The target is a DUF2147 domain-containing protein from Hyphomicrobiales: MMRLVAISLALGLSTSAYAANVPVGVWRTASGKADIRISDCRGAPCATLASLKKPNDKQGRPKLDKRNPDPALRSRPVVGVSLLTEMKADGEGWSGTFYNPDDGRSYAGKIEADDADTLKLRGCVVGFICKTQVLKRVE

The starting binder is a nanobody, numbered sequentially along its chain: EVQLVESGGGLVQAGGSLRLFCAASGFTISDYITAWLRQAPGKRREWVALIDPYGRIDYADSVKDRFTISRDNAKNTVSLQMNSLKPEDTAIYFCARGKPGLPTLWGQGTQVTVSS

The predicted pose of the binder on its target:
């Protein structure tokens, strides 16, 4: 005499979490001049300048973060510099501050993956001067 | 009272020059990004030039090498020297102050008209 109790597996409802995925990978700028590495840092994206097409100056020395507003940071190599700070989930992407070593400015920015191989970065110096850049995955 | 006031606009023939001024009152202009923008009839407002607190300058491609932005901290003003003017430069020119992610302060604008 054996009683089998069938346990119905309830199909889970969609999760209530709407967090954007961290777009981990290596991403090439539209100009082809730079690669940016994005990693998952405690559930939010962090990024470094991974490489430059031309990493050295005319004297064969590494290019420096020479336009940084902090004079103490101007002698550091630009490759390896952190590019994103205080990124927070924002709809299907992430918003925060990004640093551009090319002009030494910080931007209010939003990053959003359009698909597996395409990342859109929109950065504004002020609320009325904005640029959008499309980056392509290389790793 | 915090405000920006533009001046120096007017009518000029193609190939001519004008200098615009943006006077700030109620705040220190060099603590902010200051930009010149322009709006032609029936067109969207577009940026022209900016200068940041660190003295870094950028221009729109359409005005590069013809326009020069500068800042006079002692007079609390920003100016725009416009050379080699073209009819396409005809617009209302606005001075604006801002910081990333904060509301923009606008001047009233000054008309620049470039005749053929």

All structures and effects on binding described here are computed predictions, not laboratory measurements.

The binder's Arg56, in CDR2, hydrogen-bonds to the backbone of target Arg67 while sitting near that residue's positive charge. What does valine in place of Arg56 do? It is expected to hurt, and the starting design remains the running best. The model finds no reliable pose, but a short hydrophobic side chain would presumably forfeit the hydrogen bond.

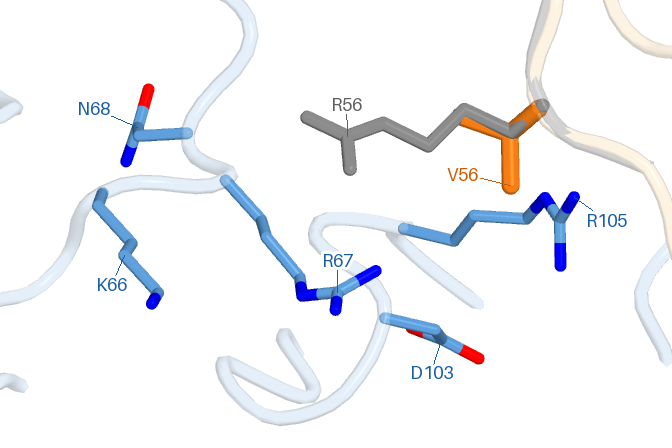
Valine (orange) in place of Arg56 (gray), with target residues including Arg67, Asp103 and Arg105 in blue. Each close-up shows one of several predicted models, with close polar atoms joined by dashes; the text follows the consensus of the predictions, so the two can differ.

How does lysine in place of Arg56 fare beside the same target Arg67? Predicted binding is about the same, so arginine stays. Lysine's contacts are uncertain, but as another long, positive hydrogen-bond donor it may offer a similar mix of attraction and repulsion.

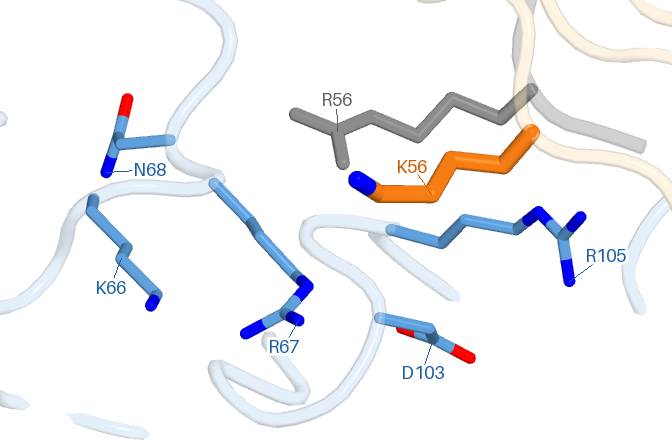
Lysine in place of Arg56, with target Arg67, Asp103 and Arg105.

The binder's Asp58, in CDR2, forms a salt bridge with target Arg105, and its Pro100, in CDR3, rests against target Ala108. What follows from glycine in place of Asp58 and valine in place of Pro100? This design is less likely to bind, by the model, and neither substitution is kept. No clear pose emerges. Losing the salt bridge is a plausible cause, though valine may contribute.

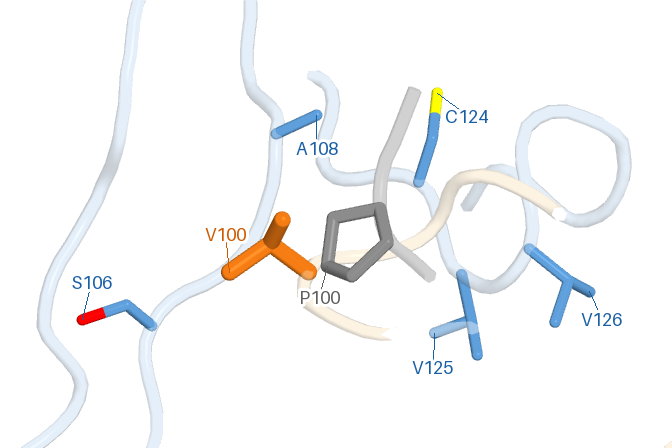
Valine in place of Pro100, with target Ser106, Ala108 and Val126.

In CDR2, the binder's Tyr54 lies against target Pro69. What about serine in place of Tyr54, together with asparagine in place of Pro100, the neighbor of target Ala108? The pair is predicted to stabilize the complex greatly, and this design becomes the running best.

The pose shifts. Ser54 has no consistent partner, while Asn100 touches target Thr97 and makes a backbone-to-backbone hydrogen bond with target Ala108. The binder's Gly101 gains similar bonds to target Ser106, Val126 and Gly127. Meanwhile its Ile33 leaves target Val125, and its Arg56 loses the bond to target Arg67. Removing proline may free CDR3 to pair with the target's backbone, but this design alone cannot divide the credit.

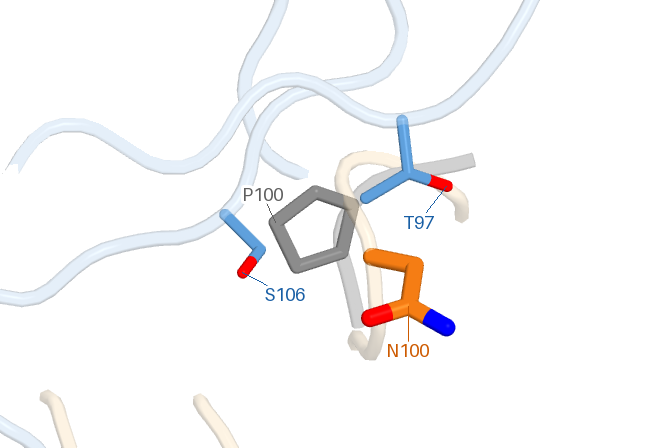
Asparagine in place of Pro100, with target Thr97 and Ser106.

The binder's Ala35, in CDR1, touches target Val126, and its Leu50, in CDR2, meets target Ile129. What comes of serine in place of Ala35 and phenylalanine in place of Leu50? The design is expected to be a much weaker binder and is set aside. The model cannot place it reliably. A polar hydroxyl, a bulky ring or both may suit this hydrophobic patch poorly.

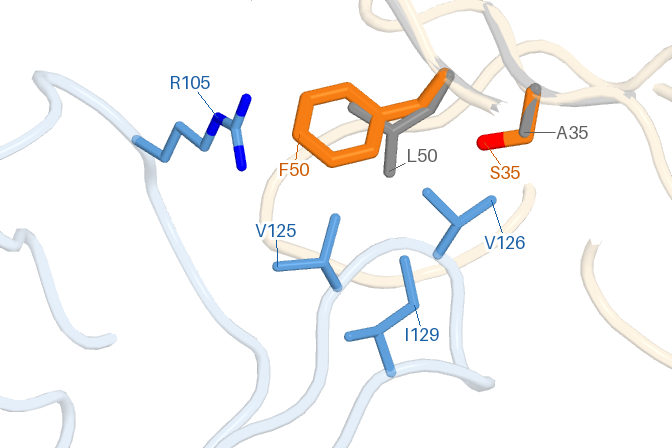
Serine in place of Ala35 and phenylalanine in place of Leu50, with target Val125, Val126 and Ile129.

The binder's Asn100 contacts target Thr97 and bonds to the backbone of target Ala108. How does glutamine in place of Asn100 compare? It is predicted to destabilize the complex severely, so asparagine stays. Its contacts are unresolved, but since both side chains end in an amide, glutamine's extra length may be what disturbs the loop's fit.

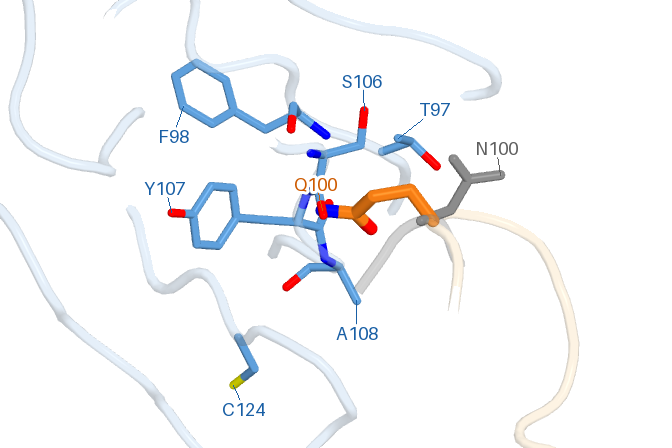
Glutamine in place of Asn100, with target Thr97, Ser106 and Ala108.

What does glycine in place of Asp58 do on its own, where the binder forms a salt bridge with target Arg105? It is expected to hurt badly and is dropped. Although no dependable pose results, the single substitution shows that aspartate matters here, probably through its charge pairing.

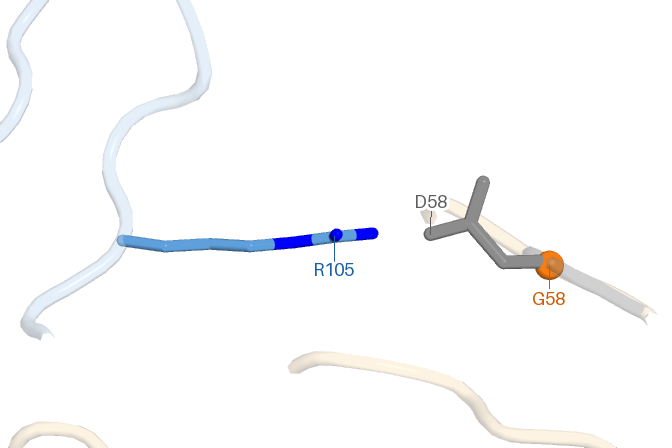
Glycine in place of Asp58, with target Arg105.

With the binder's Ser54 retained, what happens with proline in place of Asn100, the partner of target Thr97 and Ala108? By the model, the design is far less likely to bind, and Asn100 is kept. Ser54 alone therefore does not account for the earlier gain. The pose is uncertain, but proline lacks a backbone NH and restricts the chain's shape, either of which could upset CDR3's hydrogen bonding.

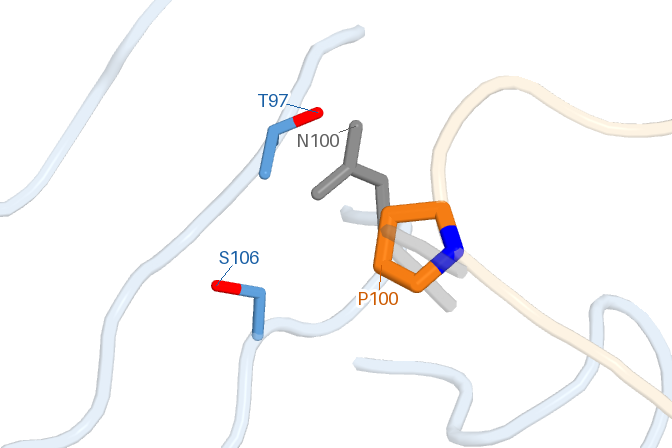
Proline in place of Asn100, with target Thr97 and Ser106.

The binder's Leu50 sits against target Ile129, and its Pro103, in CDR3, against target Val126. How do tryptophan in place of Leu50 and serine in place of Pro103 fare? Together they are predicted to destabilize the complex greatly, and neither is carried forward. No trustworthy pose is available. Tryptophan may crowd the interface, while serine may give up proline's nonpolar contact and rigidity.

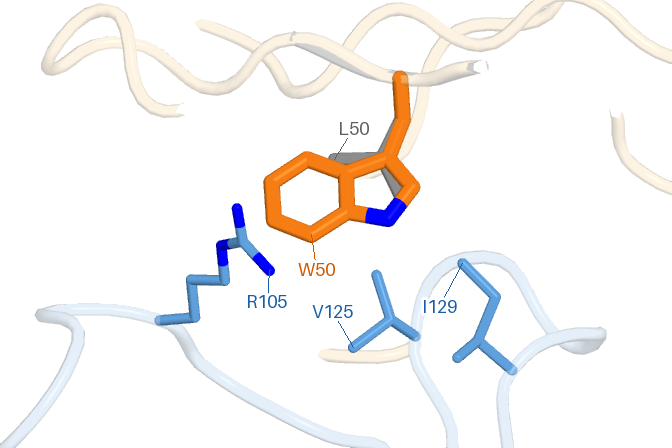
Tryptophan in place of Leu50, with target Arg105, Val125 and Ile129.

In the running best, the binder's Arg56 leans on target Asp103, close to the positive charges of target Arg67 and Arg105. What does glycine in place of Arg56 do? It is expected to help, and this design becomes the running best.

Gly56 only grazes target Arg105, but the binder's Ile33, Pro53 and Ser54 gain contacts with target Arg105, Pro69 and Arg67, respectively. Shedding bulk and repulsion may let CDR2 settle closer. Valine also removed the charge, but it is branched and was tried when arginine still made its hydrogen bond.

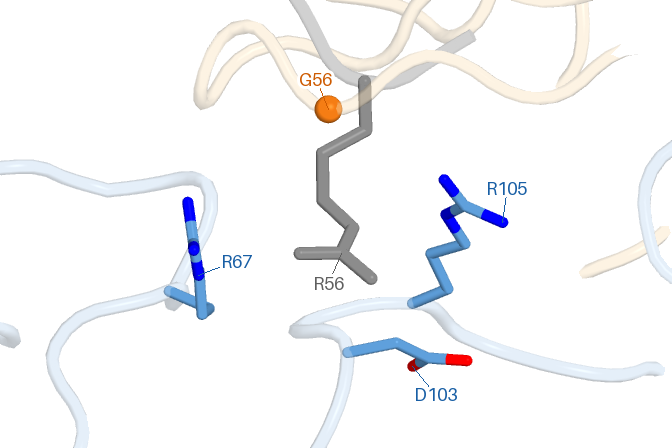
Glycine in place of Arg56, with target Arg67, Asp103 and Arg105.

The binder's Gly56 brushes target Arg105, and its Pro103 contacts target Val126. What results from aspartate in place of Gly56 and glutamate in place of Pro103? A much weaker binder is expected, and both are discarded. The model settles on no pose. Despite the nearby target arginines, aspartate may not fit, or glutamate may put a charge against a hydrophobic surface.

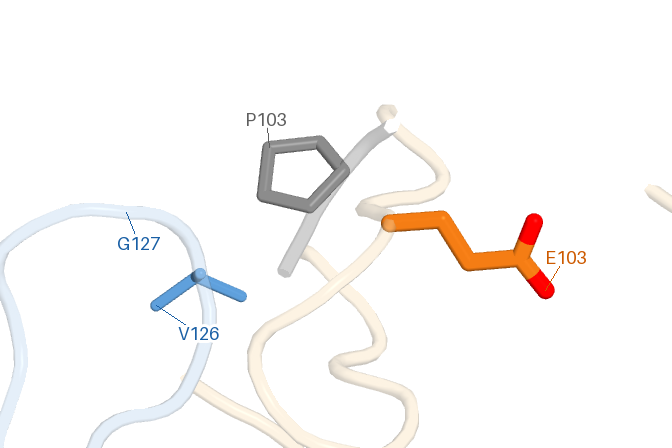
Glutamate in place of Pro103, with target Val126 and Gly127.

What about phenylalanine in place of Leu50 alone, at the binder's contact with target Ile129? This is expected to hurt greatly, so leucine remains. The new contacts are unknown, but every design with an aromatic ring here fares poorly, suggesting limited room.

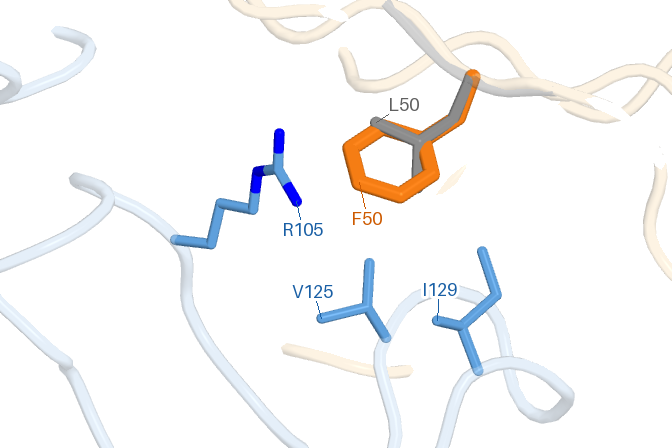
Phenylalanine in place of Leu50, with target Arg105, Val125 and Ile129.

Now that the binder carries Gly56, how does it respond to proline in place of Asn100, which still touches target Thr97? The model again finds it far less likely to bind, and the running best stands. No firm pose emerges, though the repeat suggests that proline hinders CDR3 with either arginine or glycine at position 56.

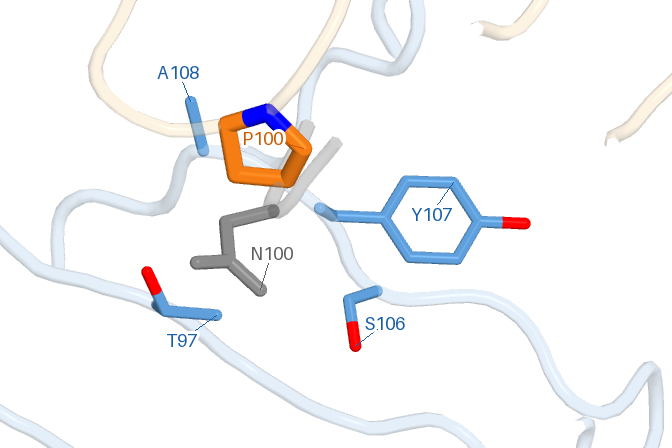
Proline in place of Asn100, with target Thr97, Tyr107 and Ala108.

The binder's Ile33, in CDR1, touches target Arg105 and Val126, and its Gly101 bonds backbone to backbone with target Ser106, Val126 and Gly127. What do histidine in place of Ile33 and arginine in place of Gly101 do? They are predicted to destabilize the complex severely and are not kept. Without a reliable pose, the cause is open: arginine may block the close backbone approach, and histidine may fit less well than isoleucine.

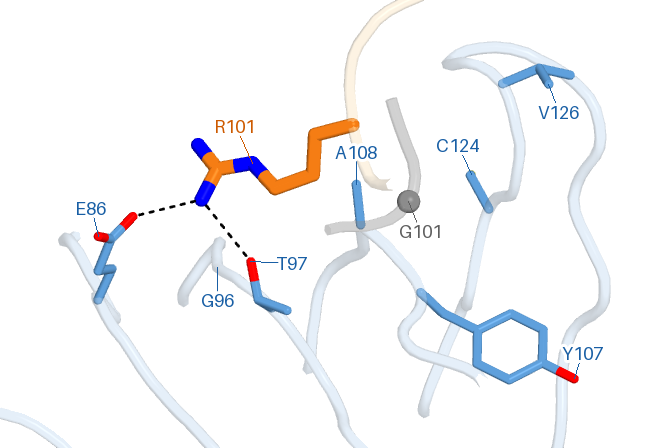
Arginine in place of Gly101, with target Thr97, Ala108 and Val126.

In CDR3, the binder's Leu102 rests on target Ala108. What is the effect of arginine in place of Leu102? Predicted binding is essentially unchanged, and leucine is retained. Arg102 also touches target Ala108, perhaps because its hydrocarbon stem can stand in for leucine.

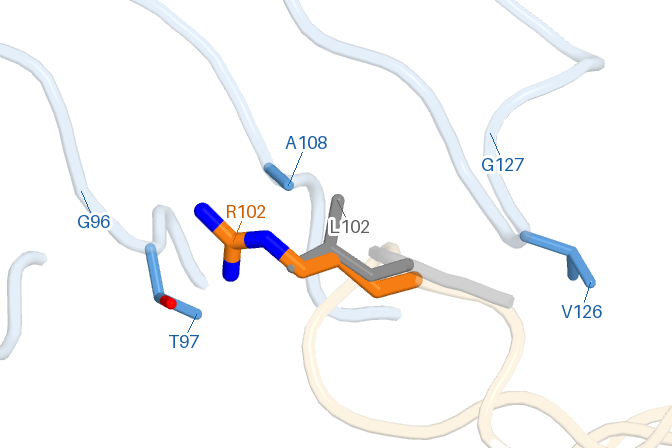
Arginine in place of Leu102, with target Thr97, Ala108 and Val126.

The best design overall carries serine in place of Tyr54, glycine in place of Arg56 and asparagine in place of Pro100. It is expected to be a much stronger binder than the start, although the model is only moderately confident of its interface.

Its sequence is: EVQLVESGGGLVQAGGSLRLFCAASGFTISDYITAWLRQAPGKRREWVALIDPSGGIDYADSVKDRFTISRDNAKNTVSLQMNSLKPEDTAIYFCARGKNGLPTLWGQGTQVTVSS

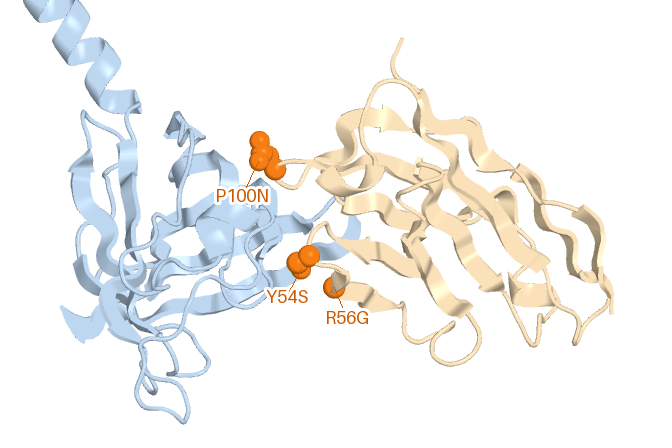
The whole final complex, with the target pale blue, the binder pale orange and side chains that differ from the start as orange spheres.

Against this target, the predictions favor a CDR3 that pairs with the target's backbone, with Gly101 bonding to target Ser106, Val126 and Gly127, and Asn100 beside target Thr97. In CDR2, they favor the binder's Asp52 and Asp58 forming salt bridges with target Arg105, and glycine at position 56. The target's hydrophobic stretch is covered mostly by nonpolar side chains: target Val126 by the binder's Ile33, Ala35 and Pro103, target Phe128 by framework Leu37, Arg45 and Trp106, and target Ile129 by the binder's Trp47 and Leu50.

On the binder, the predictions disfavor proline or glutamine at 100, glycine at 58 and an aromatic ring at 50. Polar replacements at 33, 35 and 103, aspartate at 56 and arginine at 101 are suspect, though tested only in pairs, while position 102 accepts either leucine or arginine.